Q: The target is a DUF1844 domain-containing protein from unclassified Candidatus Bathyarchaeota.

Target sequence: MSKPDPPGNSPQSFDLTALDLDHLLGLFINILTAKAWQYMGLRLIPGKEEAEKDLVKAAAAIDSLSVMVDKLAPRLPEEDLAGLRAILTDLQINYARQS

Starting nanobody, numbered sequentially along the chain: QVQLQESGGGLVQPGGSLRLSCAASGFISTLSNMYWVRQAPEKGLEWVSTITAIDDSTYYKDSVKGRFTVSRDNAKNTLYLQMNSLKPEDAAQYYCAKGKNYGQDPFSISDSFIYRGQGTQVTVSS

In silico complex, binder last:
């Protein structure tokens, strides 16, 4: 009897509460960085042809990133932390250029 | 301290399979793209595969596409490479590598080599 094909991994809800907090914050940092660029009109949302500029939401995303990076800082290798702070600085500079 | 340790290499005949593992520690895996690279004798490092930080999207060098599968378990900080239908040209020292920064281009390999392990040898011989 042949084994059935393994089910494909269809998109499904992750139970994000199963991740520990450090990994969850890492995931949120990824997402909010992308959102900050998108809300500044400097990165397209996937599947869209034009940017959705909203500087109020860009500022909120950047402020949230700053807090999350600070909370993770003691648990990050020095180069990872420096890289995240450089990205945050780049976001802040570009935000200032828009306003 | 970031540490990466590859294992699972060995000697295999053409057409055979191997599964490589990379035990990782000292960083938050959901902030890092992870890579497999390889180096054959007297050749430079060659990109093999990427798995991205955000959504675990996977990318492969054309010559391994359909034969190799990268995956990871973020809860265990472990990266895997399943290698099927191995060919003599796949013989190399295989390394896992951690990406440098969050938001880094998943194809920016020169920046991806800040951290890598000692590697594990894959030998394919008749």
């Amino acid at each position: 009897m042949s084994k059935p094909d393994p089910p494909g991994n269809s998109p499904q809800s992750f139970d994000l509460t199963a991740l520990d907090l450090d990994h969850l914050l890492g995931l949120f940092i990824n997402i909010l960085t992308a959102k900050a660029w998108q809300y500044m009109g400097l990165r397209l949302i996937p599947g869209k042809e034009e940017a959705e500029k909203d500087l109020v939401k860009a500022a909120a995303a950047i402020d949230s990133l700053s807090v999350m990076v600070d909370k993770l800082a003691p648990r990050l290798p020095e180069e990872d932390l420096a890289g995240l702070r450089a990205i945050l600085t780049d976001l802040q500079i570009n935000y200032a250029r828009q306003s | 301290q970031v540490q990466l340790q590859e294992s699972g290499g060995g000697l295999v005949q053409p057409g055979g399979s191997l599964r490589l593992s990379c035990a990782a520690s000292g960083f938050i895996s959901t902030l890092s793209n992870m890579y497999w690279v390889r180096q054959a004798p007297e050749k430079g490092l060659e990109w093999v595969s990427t798995i991205t930080a955000i959504d675990d999207s996977t990318y492969y060098k054309d010559s391994v596409k359909g034969r190799f599968t990268v995956s990871r378990d973020n809860a265990k900080n472990t990266l895997y490479l399943q290698m099927n239908s191995l060919k003599p040209e796949d013989a190399a020292q295989y390394y896992c590598a951690k990406g440098k920064n969050y938001g880094q281009d998943p194809f920016s390999i020169s920046d991806s080599f800040i951290y890598r392990g000692q590697g594990t040898q894959v030998t394919v011989s008749s």

A: All structures and changes in binding here are computed predictions, not measurements.

Q: What happens when the binder has glycine in place of Asp56 and arginine in place of Asn101?

A: A large predicted gain makes this variant the running best. In CDR3, Arg101 rests against target Glu79, which asparagine only grazed, and the neighboring Tyr102 gains a backbone hydrogen bond to target Asp80, though some other contacts go. Position 56, in CDR2, makes no steady contact either way. A more positive binder may suit this acidic patch, but neither substitution can be credited alone.

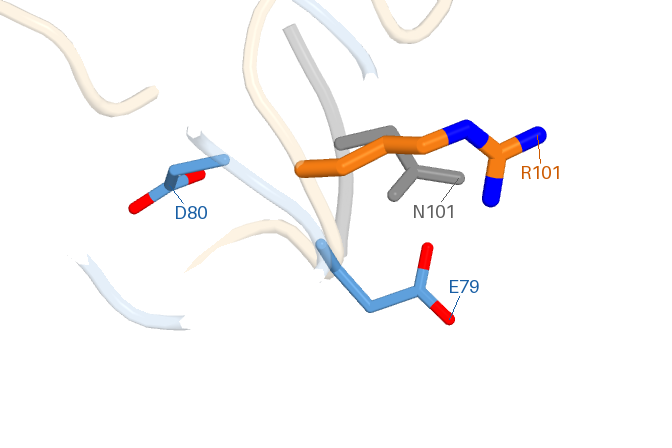
Arginine (orange) in place of Asn101 (gray) near target Glu79 and Asp80 (blue), with the old binder laid onto the new pose. Only one of the repeated predictions is pictured each time, with dashes for its possible hydrogen bonds; the text counts only contacts that most of the models share.

Q: Building on that, what about histidine in place of Tyr102?

A: The predicted loss is large. Histidine still lies against target Leu84 and Ile87, but loses tyrosine's hydrogen bonds to target Asn30 and Asp80, and the binder shifts. The shorter side chain may not span the site.

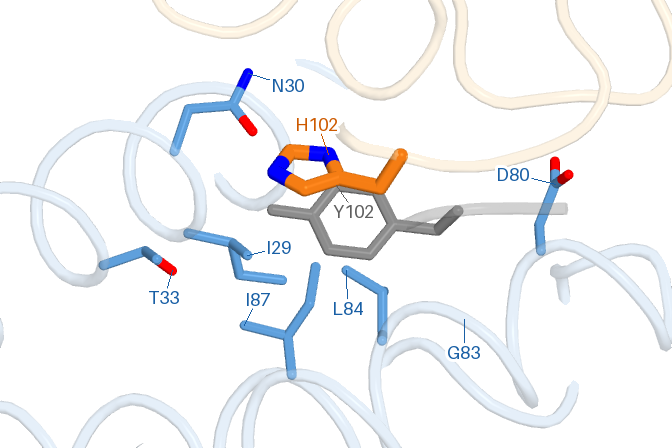
Histidine in place of Tyr102, near target Asn30, Asp80, Leu84 and Ile87.

Q: And glycine in place of Thr30, with leucine in place of Tyr102?

A: That brings a large predicted loss. Thr30, in CDR1, contacts target His23 and Leu27 through a side chain that glycine lacks, and leucine has no hydroxyl for target Asn30. The variant has no reliable pose, so its contacts are unknown.

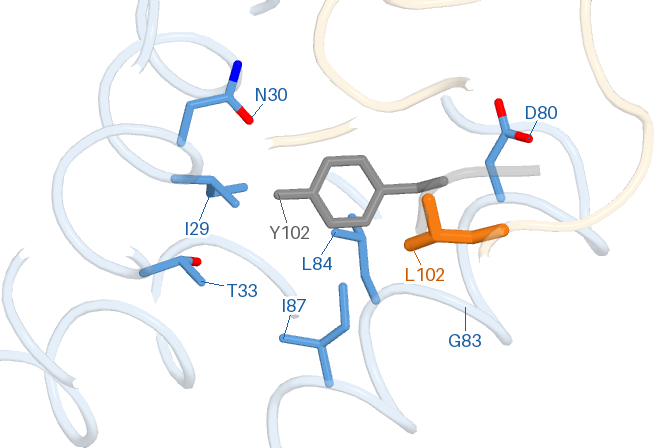
Leucine in place of Tyr102, near target Asn30, Leu84 and Ile87.

Q: What does aspartate in place of Ser32 do?

A: It causes a large predicted loss. This CDR1 serine just brushes target Asp80, so charge repulsion is plausible, although the variant cannot be placed with confidence.

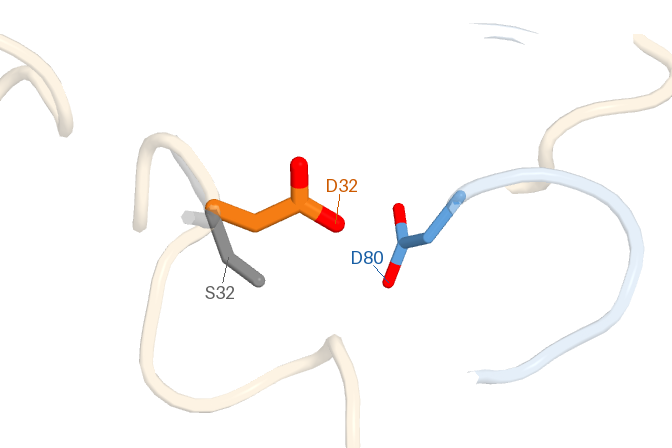
Aspartate in place of Ser32, laid onto the earlier pose beside target Asp80.

Q: How about arginine in place of Tyr102?

A: A large loss is predicted. Arginine keeps the hydrogen bond to target Asn30 and contact with Leu84 and Ile87, but the binder moves, losing the backbone bond to target Asp80 and Arg101's contact with target Glu79. Reaching Asn30 seems insufficient without tyrosine's shape.

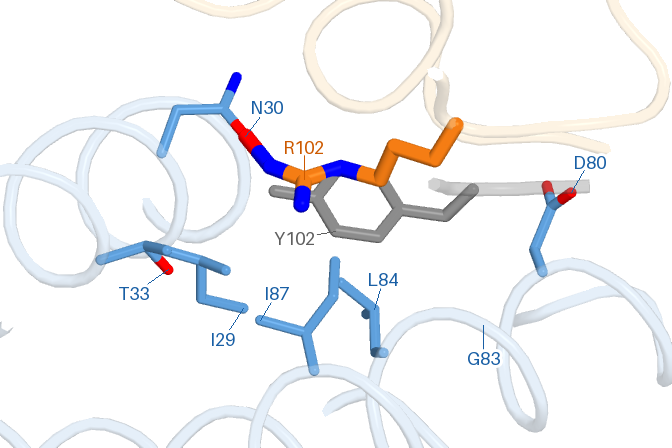
Arginine in place of Tyr102, near target Asn30, Asp80 and Leu84.

Q: What about leucine in place of Ala53 and glutamine in place of Tyr102?

A: Together they give a large predicted loss. In the running best, Ala53's backbone in CDR2 and Tyr102 both hydrogen-bond to target Asn30; the variant finds no dependable pose. Added bulk or the missing ring could be responsible.

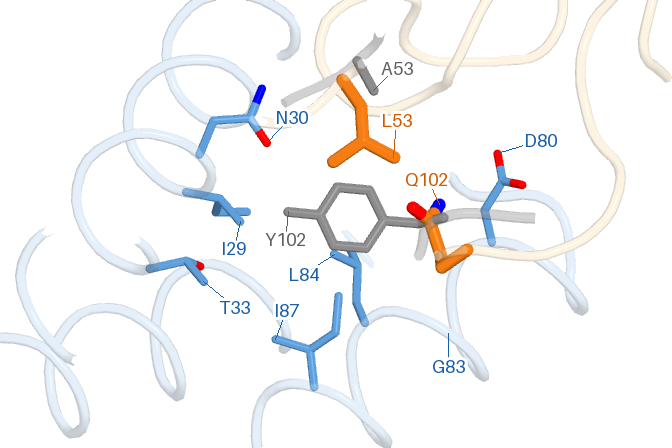
Glutamine in place of Tyr102 and leucine in place of Ala53, with target Asn30, Thr33 and Leu84.

Q: And proline in place of Lys98?

A: The result is a large predicted loss. Proline cannot form this CDR3 lysine's salt bridge to target Asp80 and may distort the loop's base. How the variant sits is uncertain.

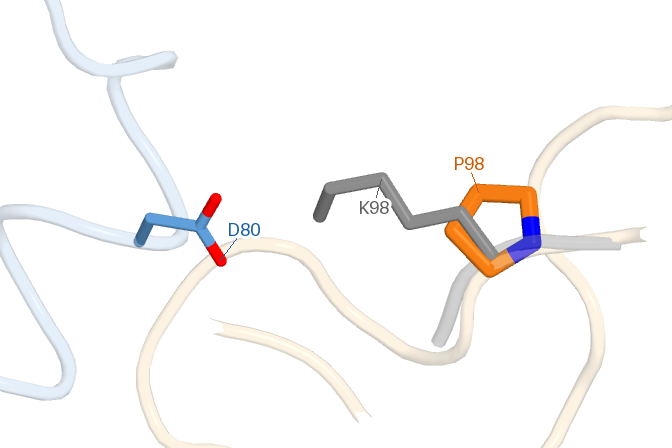
Proline in place of Lys98, laid onto the earlier pose beside target Asp80.

Q: What comes of methionine in place of the binder's Gly26?

A: It leads to a large predicted loss, with no trustworthy pose. This CDR1 glycine only skims target Pro77, so its contacts do not explain the result.

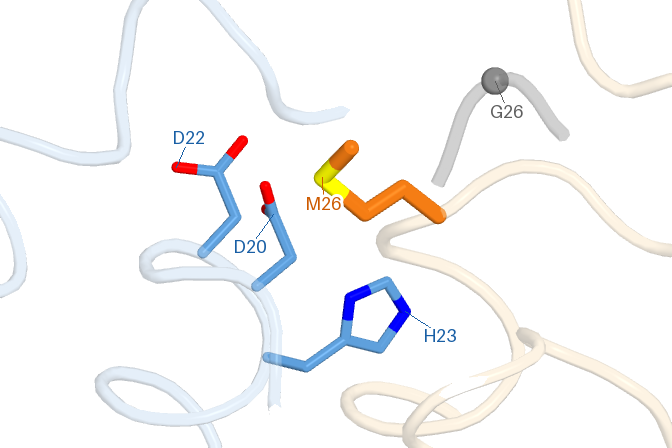
Methionine in place of binder Gly26, laid onto the earlier pose near target Asp20, Asp22 and His23.

Q: How do glycine in place of Thr30 and tyrosine in place of Ile54 fare?

A: They produce a large predicted loss. Where isoleucine hardly met target Asn30, Tyr54 in CDR2 contacts Asn30 and Ala34 and hydrogen-bonds to target Arg43. But Gly30 gives up target His23 and Leu27, and binder Ser29 loses its bond to His23. The weakened CDR1 contacts may outweigh the additions.

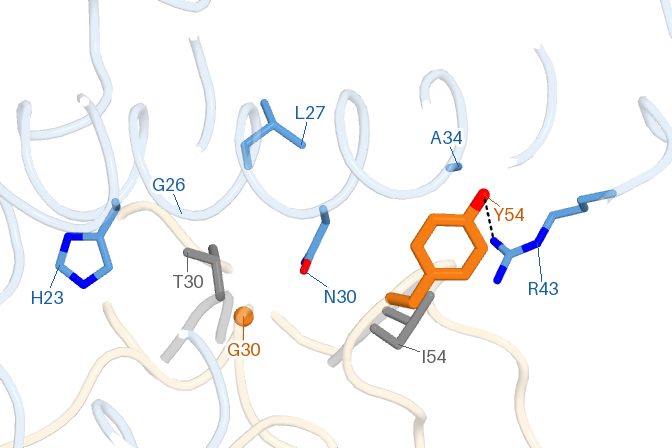
Glycine in place of Thr30 and tyrosine in place of Ile54, with target His23, Leu27, Asn30 and Arg43.

Q: And lysine in place of the binder's Gly26?

A: Here too the predicted loss is large, and the pose unresolved. Since both a charged and a nonpolar side chain fare badly, the loop may need glycine's small size or backbone freedom.

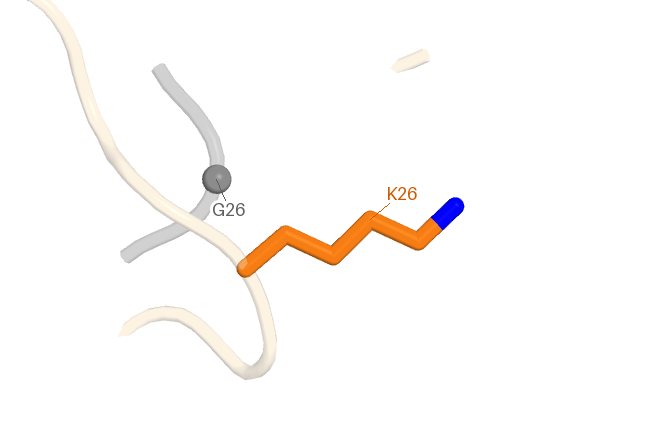
Lysine in place of binder Gly26, with no target residue close enough to draw.

Q: What about threonine in place of Ser32?

A: That is a predicted loss. Threonine grazes target Asp80 as serine does, but binder Ser29 loses its hydrogen bond to target His23, and Thr30 its packing there. The extra methyl may nudge CDR1.

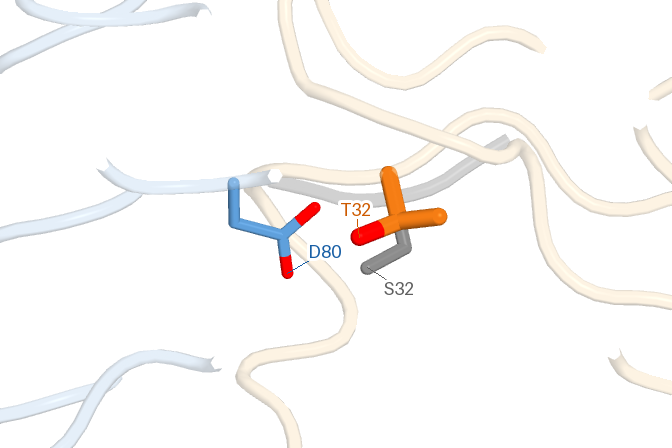
Threonine in place of Ser32, beside target Asp80.

Q: What follows from tyrosine in place of Ser29 and asparagine in place of Ile54?

A: A predicted gain follows, and both enter the running best. Tyr29 in CDR1 hydrogen-bonds to target His23 through its backbone, replacing serine's bond. Asn54 settles against target Asn30 and Arg101 reaches target Gly83, while Ala53 loses its bond to Asn30. This variant alone cannot separate the substitutions.

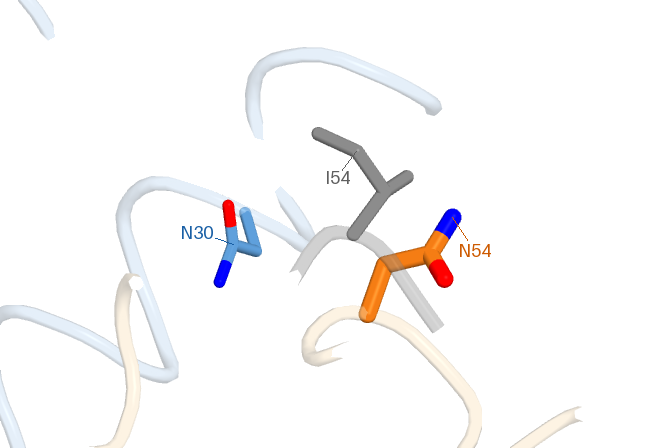
Asparagine in place of Ile54, beside target Asn30.

Q: From there, what about aspartate in place of Asn54 and leucine in place of Tyr102?

A: The pair gives a predicted loss. Asp54 still touches target Asn30. Leu102 keeps contact with target Asp80 and Leu84 but loses tyrosine's hydrogen bonds, and Arg101's salt bridge to target Glu79 goes too. That suggests a cost in CDR3, though aspartate may contribute.

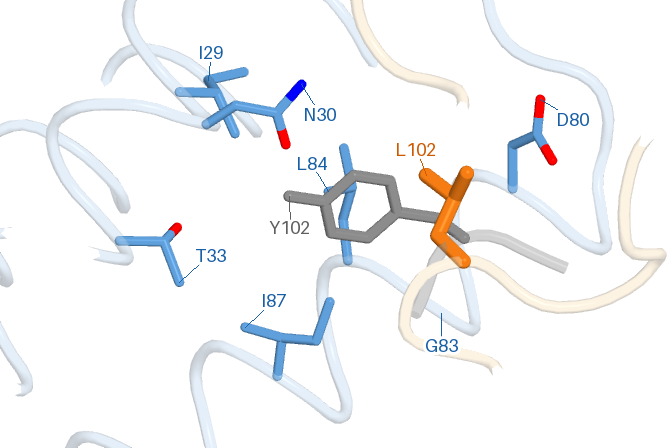
Leucine in place of Tyr102, near target Asn30, Asp80 and Leu84.

Q: And isoleucine in place of Asn54?

A: This is a predicted gain and the new running best. Isoleucine keeps contact with target Asn30 and adds target Ile31, plausibly a better hydrophobic match. With Ile54 restored, only Tyr29 distinguishes this design from the first variant, so that tyrosine also appears helpful.

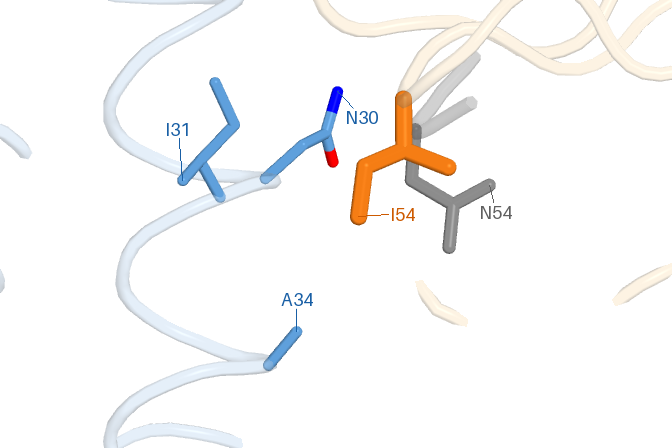
Isoleucine in place of Asn54, near target Asn30, Ile31 and Ala34.

Q: How about methionine in place of Leu31 and arginine in place of Lys100?

A: A large predicted loss results. In CDR1, Met31 keeps target Gly26 but trades target Ile29 for Leu76 and loses the backbone bond to Asn30. Position 100, in CDR3, stays at the fringe of target Glu79 and Asp80. Branched leucine may fit better, but its effect is not isolated.

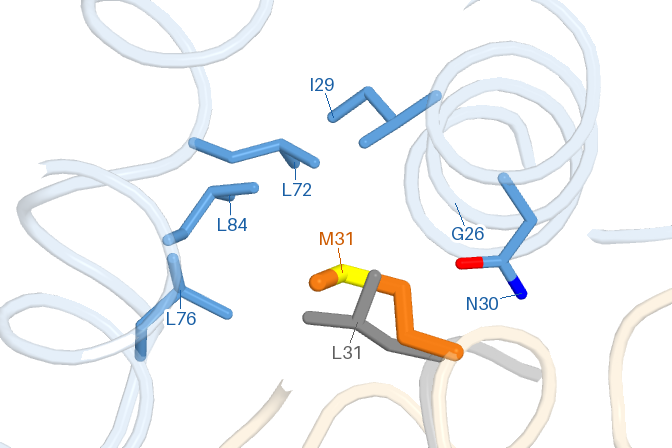
Methionine in place of Leu31, among target Gly26, Ile29, Asn30 and Leu76.

Q: What about tyrosine in place of Ile54 with leucine in place of Tyr102?

A: The prediction is a large loss. Tyr54 adds target Ala34 to isoleucine's contacts, but Leu102 lacks the bonds to target Asn30 and Asp80, and Arg101 lets go of target Glu79 and Ala82. Extra CDR2 contact apparently does not compensate.

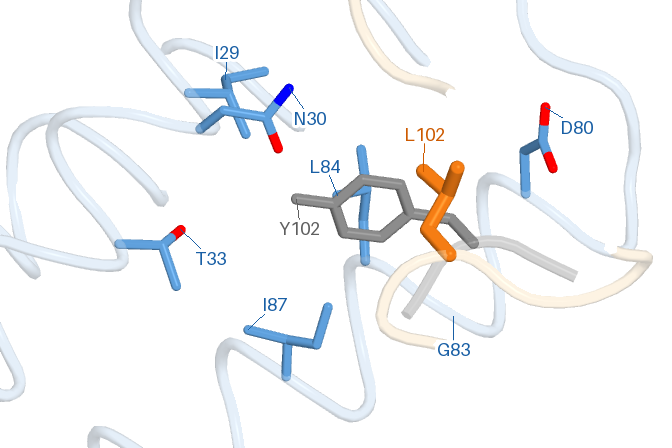
Leucine in place of Tyr102, with target Asn30, Asp80 and Leu84.

Q: And tyrosine in place of Arg101?

A: It gives a predicted loss. Tyrosine still leans on target Glu79, but loses the salt bridge and the contacts with target Ala82 and Gly83. Arginine's charge and reach probably both matter.

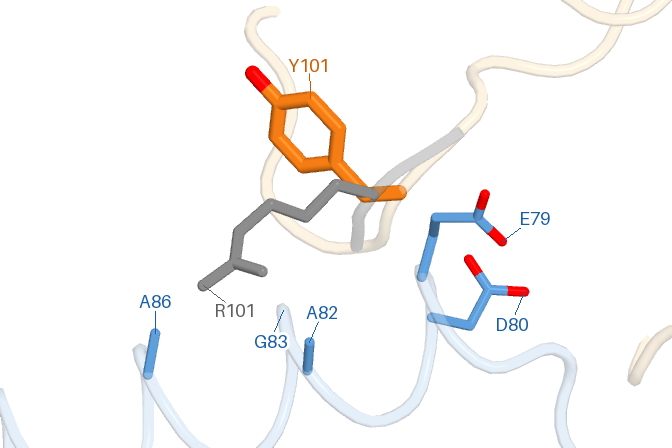
Tyrosine in place of Arg101, near target Glu79, Ala82 and Gly83.

Q: Which design is best overall?

A: The one with tyrosine in place of Ser29, glycine in place of Asp56 and arginine in place of Asn101, a large predicted gain over the start.

Its sequence: QVQLQESGGGLVQPGGSLRLSCAASGFIYTLSNMYWVRQAPEKGLEWVSTITAIDGSTYYKDSVKGRFTVSRDNAKNTLYLQMNSLKPEDAAQYYCAKGKRYGQDPFSISDSFIYRGQGTQVTVSS

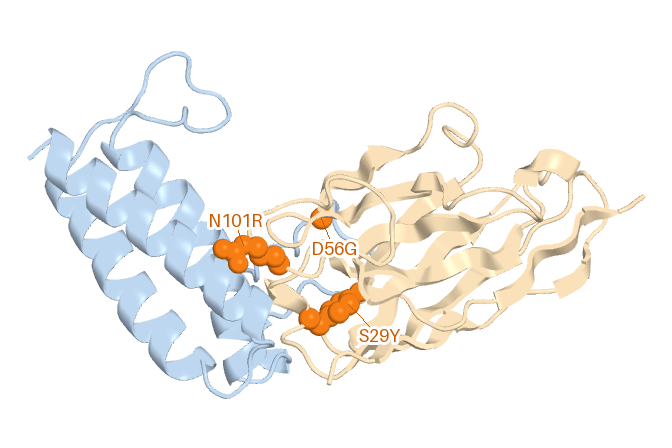
The final complex, with the target pale blue, the binder pale orange and side chains that differ from the start as orange spheres.

Q: What does this target want from a binder?

A: The predictions favor positive side chains facing its acidic patch: binder Lys98 for target Asp80, and Arg101 for target Glu79. They favor tyrosine at 102, which hydrogen-bonds to target Asn30 while lying against target Leu84. Along the target helix from His23 to Ile31, they favor a small polar threonine at binder position 30 and branched hydrophobic residues at 31 and 54. Binder Val2, Phe27 and Ile28 add nonpolar contact around target Leu76 and Pro77, though no variant tests them. Tyr29 is favored too, for reasons the final contacts leave unclear.

On the binder, the predictions argue against replacing Tyr102, putting long side chains at Gly26, placing aspartate or threonine at Ser32 or proline at Lys98, and giving up Thr30 or Tyr102 for more contact elsewhere.